The target is a GNAT family acetyltransferase from Brevibacterium.

Target sequence: MAQSHFIVRMTQNDWSRVRAIRLASLKDAPAAFGGSYERESQVDEAKWRERVETATTFMCVKQGHDIGFATFAVRDGCADLGGTWVHPAHRGHGAVDALINAVFTEAQRAGYAEIRLRVFEENQRAIGAYLRLGFRMTGEIDRLPDGREALYMVHTFG

Starting binder: SSALVQDAKSMIRDQLEKFGAAAVGDIKQTLLDNMKDPDIRSEMAEALEALPVILEEHKAKEAAKQ

All structures and binding outcomes here are computed predictions, and none has been measured.

## Round 1: position 39

The binder mutation p.Asp39Glu leaves predicted affinity essentially unchanged. The starting design has no reliable placement on the target, and the longer acidic side chain in this loop finds no consistent partner. The starting design remains the incumbent.

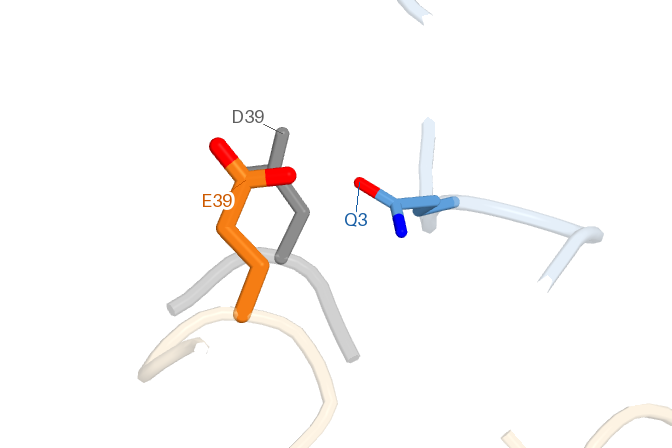
Binder p.Asp39Glu near target Gln3, with the old side chain in gray, the new one in orange and target residues in blue. In every panel, a dashed line is a polar contact in that particular model; only those that persist from model to model count as bonds in the text.

## Round 2: positions 4, 11 and 34

Together, p.Leu4Gln, p.Met11Leu and p.Asn34Pro are predicted to weaken binding. Neither design docks convincingly, so contacts cannot explain the decline. Proline could disrupt helix 2, but its effect is inseparable from the two changes in helix 1.

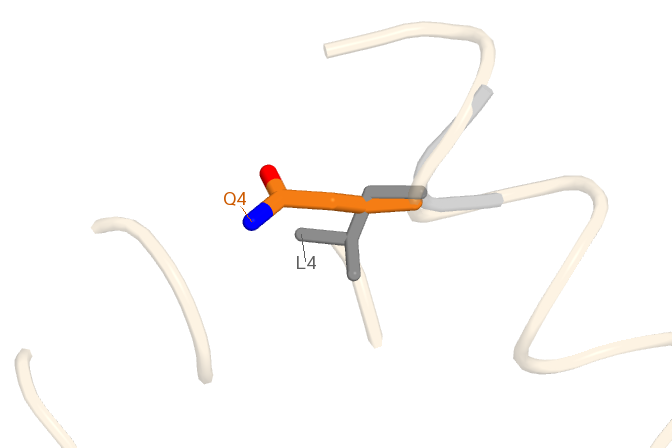
Binder p.Leu4Gln, with the old binder laid onto the new pose and no target residue close enough to draw.

## Round 3: position 8

With p.Ala8Gly, predicted affinity decreases. The binding mode is uncertain before and after. Glycine removes a methyl group and adds flexibility, which may destabilize helix 1.

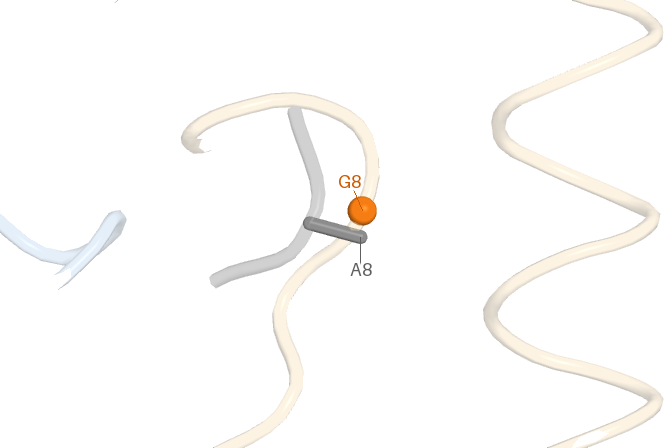
Binder p.Ala8Gly, with the old binder superimposed on the new pose and no target residue within drawing range.

## Round 4: positions 4, 7 and 19

The combination of p.Leu4Lys, p.Asp7Leu and p.Phe19Leu is inferior by the score. It makes helix 1 more positive and removes an aromatic ring, but without a dependable pose there is no structural explanation.

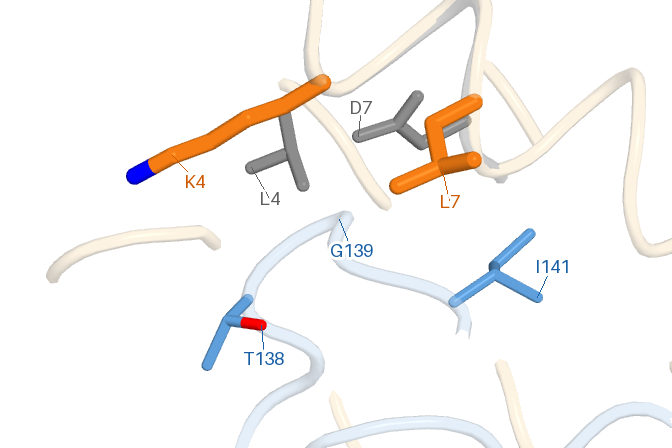
Binder p.Asp7Leu and p.Leu4Lys near target Thr138, Gly139 and Ile141, with the old binder laid onto the new pose.

## Round 5: position 3

The mutation p.Ala3Glu is predicted to strengthen binding, and this variant becomes the incumbent. A defined pose emerges, in which Glu3, at the start of helix 1, lies against target Gln63 and hydrogen-bonds to it. A carboxylate can accept a hydrogen bond where alanine's methyl cannot, which plausibly helps position the helix.

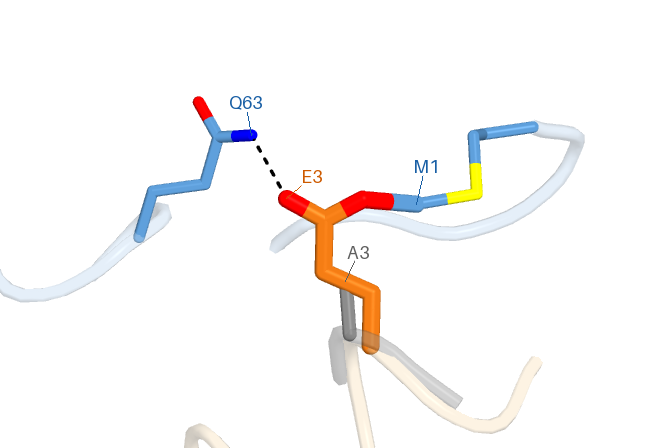
Binder p.Ala3Glu with target Met1 and Gln63.

## Round 6: position 3

Predicted affinity decreases sharply with p.Glu3Tyr. Where Glu3 has a hydrogen bond and close contact with target Gln63, the tyrosine variant has no trustworthy pose at all. A bulky, neutral ring seems a poor substitute for the flexible acid, so Glu3 stays.

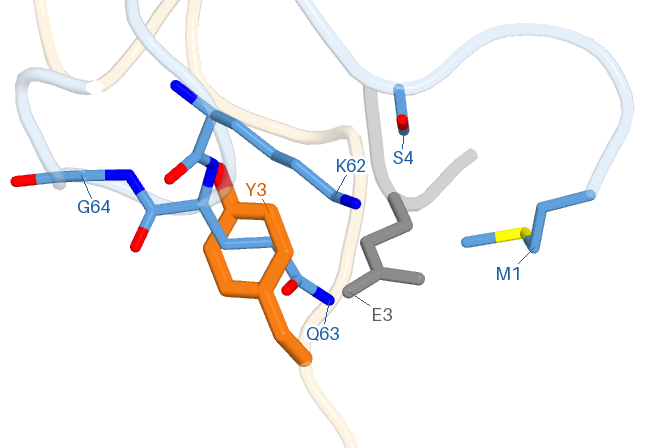
Binder p.Glu3Tyr laid onto the earlier pose, with target Met1, Ser4, Lys62, Gln63 and Gly64.

## Round 7: position 40

The variant carrying p.Ile40Ser is far inferior by the score. In the incumbent, Ile40 reaches from the loop after helix 2 to rest against target Gln3 and Phe6. With serine, the docking becomes uncertain, probably because a small polar side chain cannot provide that hydrophobic cover.

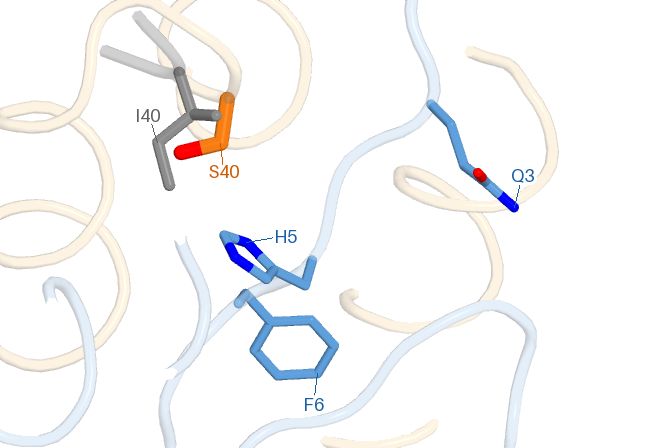
Binder p.Ile40Ser with target Gln3, His5 and Phe6.

## Round 8: position 15

With p.Gln15Arg, predicted affinity increases greatly, and the mutation joins Glu3 in the incumbent. Gln15, in helix 1, only grazes target Asp14, whereas the longer, positive arginine forms a salt bridge with it. Arg15 also comes close to target Arg17, but the attraction appears to outweigh that repulsion.

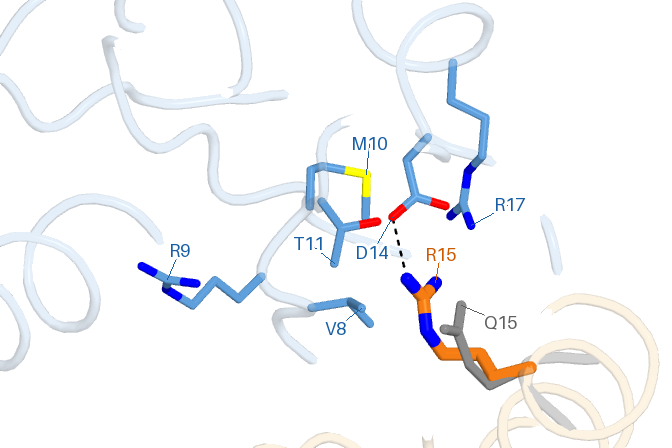
Binder p.Gln15Arg with target Val8, Arg9, Met10, Thr11, Asp14 and Arg17.

## Round 9: position 11

The mutation p.Met11Phe is predicted to weaken binding, so the incumbent stands. Locally the change looks attractive: Met11 in helix 1 contacts target Phe6, while the ring reaches both Phe6 and Val8 on that target strand. Binder Ala8 also settles against Phe6, and binder Asp7 gains a hydrogen bond to the backbone of target Gly64.

However, binder Asp37 loses its hydrogen bond to target Gln3, binder Ile40 leaves Gln3 and Phe6, and the binder's Asp14 approaches the target's like-charged Asp14. The ring may shift the binder enough that these costs exceed the local gain.

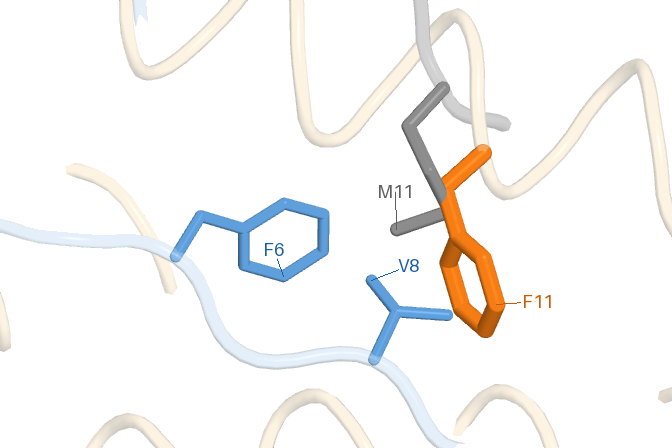
Binder p.Met11Phe with target Phe6 and Val8.

## Round 10: positions 30, 36 and 37

Combining p.Thr30Tyr, p.Lys36Gln and p.Asp37Tyr is predicted to weaken binding severely. In the incumbent, helix 2 places Thr30 against target Val8 and Lys36 near target Arg109, while Asp37 in the following loop hydrogen-bonds to target Gln3. The variant cannot be placed reliably. Removing the lysine should ease repulsion, but the tyrosines may crowd the interface or cost the hydrogen bond. No single mutation can be blamed.

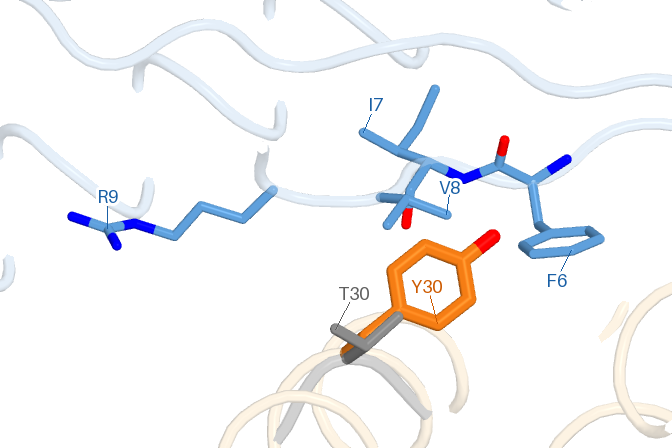
Binder p.Thr30Tyr laid onto the earlier pose, with target Phe6, Ile7, Val8 and Arg9.

## Round 11: positions 8, 11 and 19

The set of p.Ala8Val, p.Met11Phe and p.Phe19Asp is superior by the score, and all three helix 1 mutations enter the incumbent. Binder Val8 sits against target Phe6, which alanine only brushes, and Phe11 again extends methionine's contact with Phe6 to target Val8. Asp19 hydrogen-bonds to target Asn13, a polar residue that Phe19 merely leans on. Binder Lys18 also gains contact with Asn13 and a hydrogen bond to its backbone, while binder Leu4 loses touch with Phe6.

This time the binder loop keeps its contacts. Since Phe11 alone is unfavorable, Val8, Asp19 or both seem to accommodate it or offset its cost, though their contributions cannot be separated.

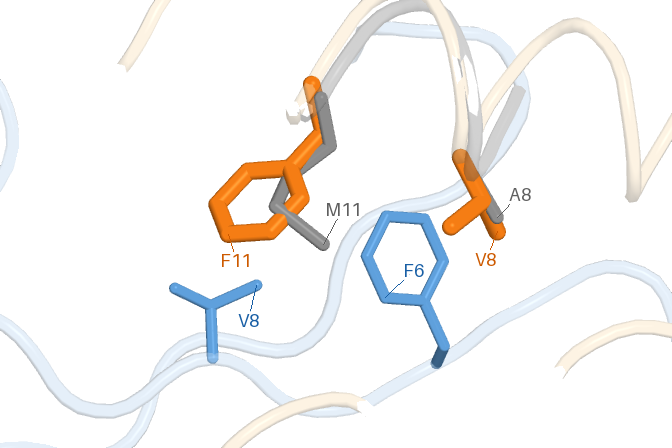
Binder p.Met11Phe and p.Ala8Val with target Phe6 and Val8.

## Round 12: positions 8, 15 and 34

Predicted affinity decreases steeply with p.Val8Ser, p.Arg15His and p.Asn34Ile, and no credible pose remains. In the incumbent, binder Val8 and Asn34 both touch target Phe6, and Asn34 hydrogen-bonds to the backbone of target Ile7. Arg15 pairs with target Asp14 and by now also bonds to the backbone of target Arg9.

Serine offers little hydrophobic surface, histidine is shorter than arginine and mostly neutral, and isoleucine's side chain cannot hydrogen-bond. Any of these changes could contribute.

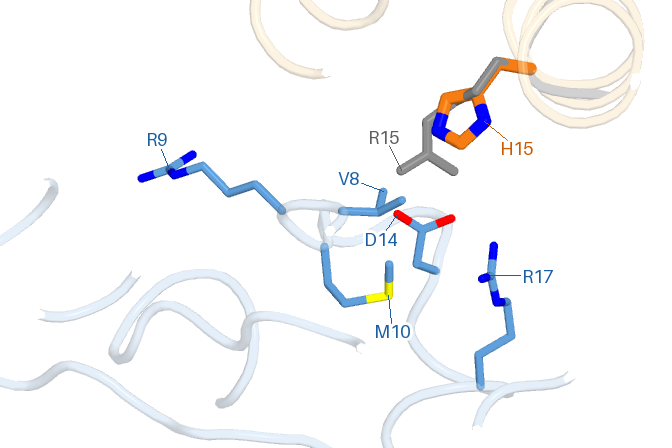
Binder p.Arg15His laid onto the earlier pose, with target Val8, Arg9, Met10, Asp14 and Arg17.

## Round 13: position 39

On the current incumbent, p.Asp39Glu makes no appreciable difference by the score. Asp39 only skims target Gln3 and glutamate makes no lasting contact, so little seems to be at stake. Asp39 is retained.

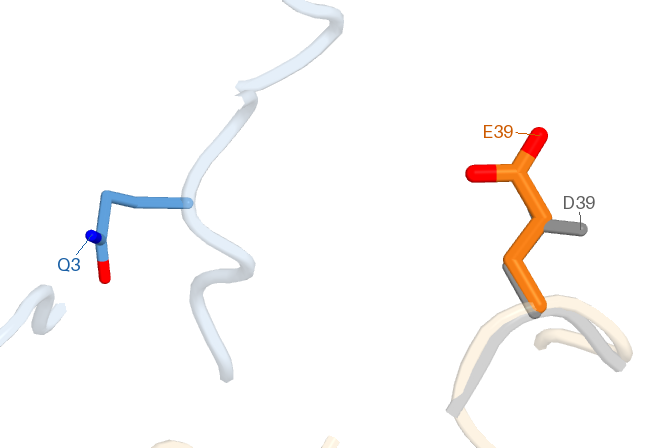
Binder p.Asp39Glu with target Gln3.

## Round 14: position 40

Introducing p.Ile40Asn is predicted to weaken binding. Asparagine gives up isoleucine's contacts with target Gln3 and Phe6 and instead hydrogen-bonds to the backbone of target His5, while binder Leu4 regains Phe6. The exchange apparently does not pay. Together with the serine result, this suggests that position 40 needs hydrophobic bulk.

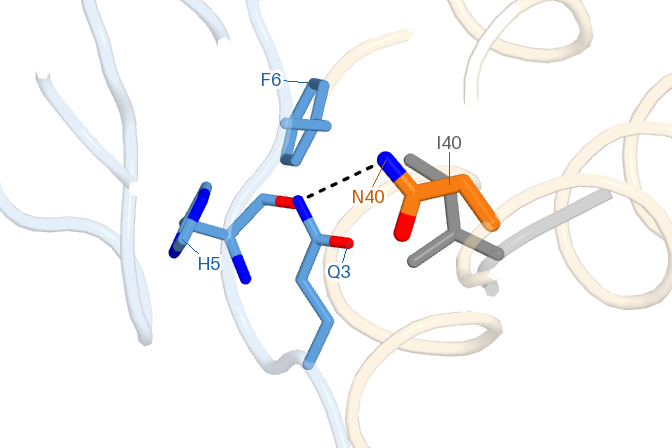
Binder p.Ile40Asn with target Gln3, His5 and Phe6.

## Round 15: position 29

Predicted affinity holds about level with p.Gln29Leu, and the incumbent is unchanged. From helix 2, either side chain makes only glancing contact with target Arg109, so leucine presumably finds little surface to bury.

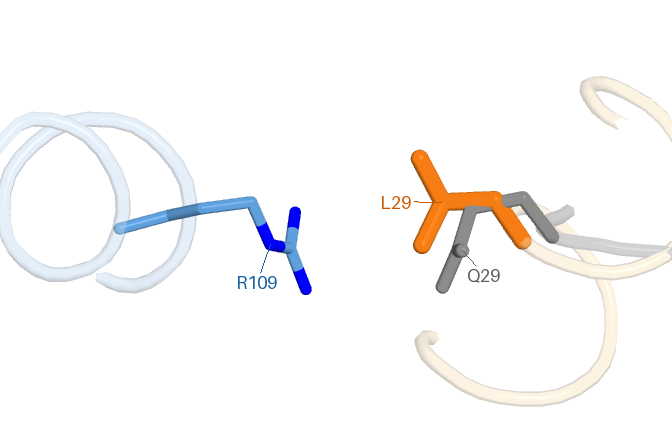
Binder p.Gln29Leu with target Arg109.

## Round 16: position 10

By the score, p.Ser10Asn is about even with the incumbent and is not carried forward. Neither polar residue engages the target consistently from this spot in helix 1, which fits the lack of effect.

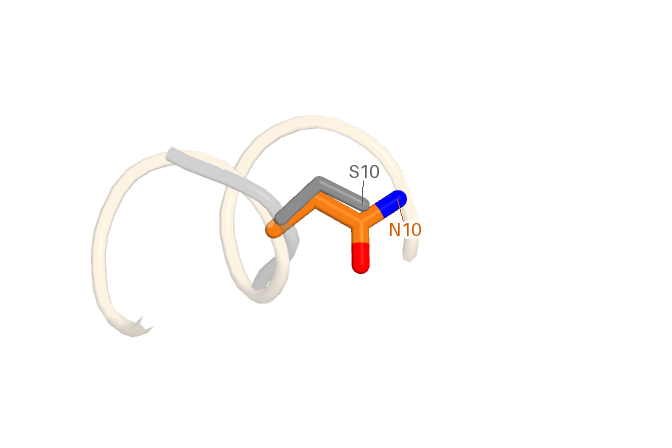
Binder p.Ser10Asn, with no target residue close enough to draw.

## Round 17: position 22

The mutation p.Ala22Gly leaves predicted binding much as it is, and Ala22 stays. Neither residue has a persistent target contact, and this position early in helix 2 appears to tolerate the added flexibility.

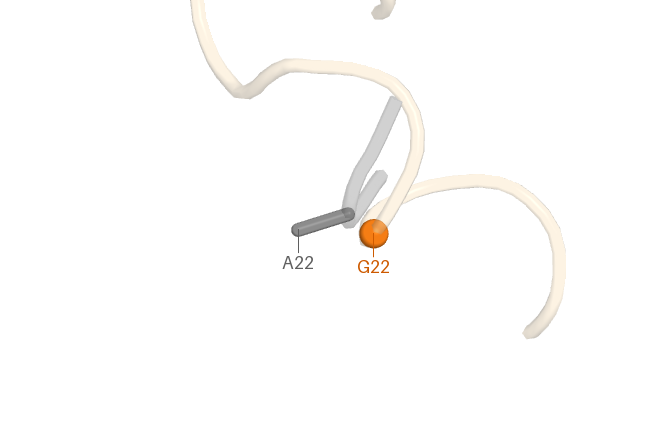
Binder p.Ala22Gly, with no target residue within drawing range.

## The resulting design and what the target wants

The best design is the incumbent from round 11, carrying p.Ala3Glu, p.Ala8Val, p.Met11Phe, p.Gln15Arg and p.Phe19Asp. It is far superior to the start by the score, and its interface is modelled with confidence.

Final binder: SSELVQDVKSFIRDRLEKDGAAAVGDIKQTLLDNMKDPDIRSEMAEALEALPVILEEHKAKEAAKQ

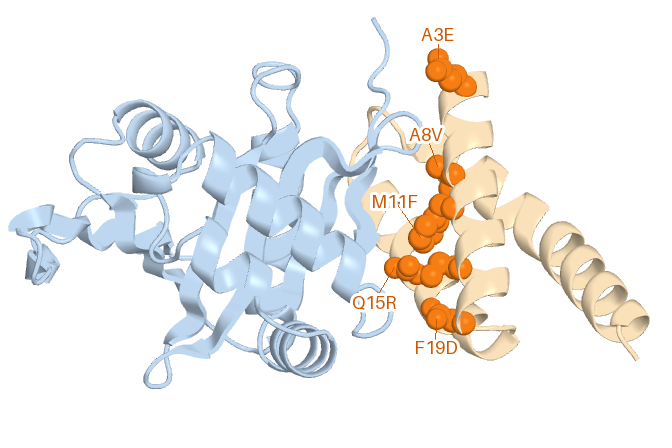
The whole final complex, with the target in pale blue, the binder in pale orange and side chains that differ from the start as orange spheres.

The predictions favor covering target Phe6 and Val8 with nonpolar surface. Binder Val8, Phe11 and Ile40 supply it, alongside Thr30 and Asn34. The evidence for a hydrophobic side chain is clearest at position 40, while Phe11 is supported only in company with Val8 and Asp19.

Around that patch, they favor matched polar partners, above all an arginine at binder position 15 for target Asp14 and a glutamate at position 3 for target Gln63. The model also has binder Asp7 bonding to the backbone of Gln63, Lys18 and Asp19 to target Asn13, Asn34 to the backbone of target Ile7, and Asp37 to target Gln3, with binder Asp33 forming a salt bridge to target Arg109. None of these is tested in isolation.

The predictions argue against tyrosine at binder position 3, serine or asparagine at 40, and added bulk that pulls the binder loop away from target Gln3 and Phe6. Glycine at 8 is also disfavored, though only tested before a pose emerges. The substitutions tried at 10, 22, 29 and 39 make little predicted difference.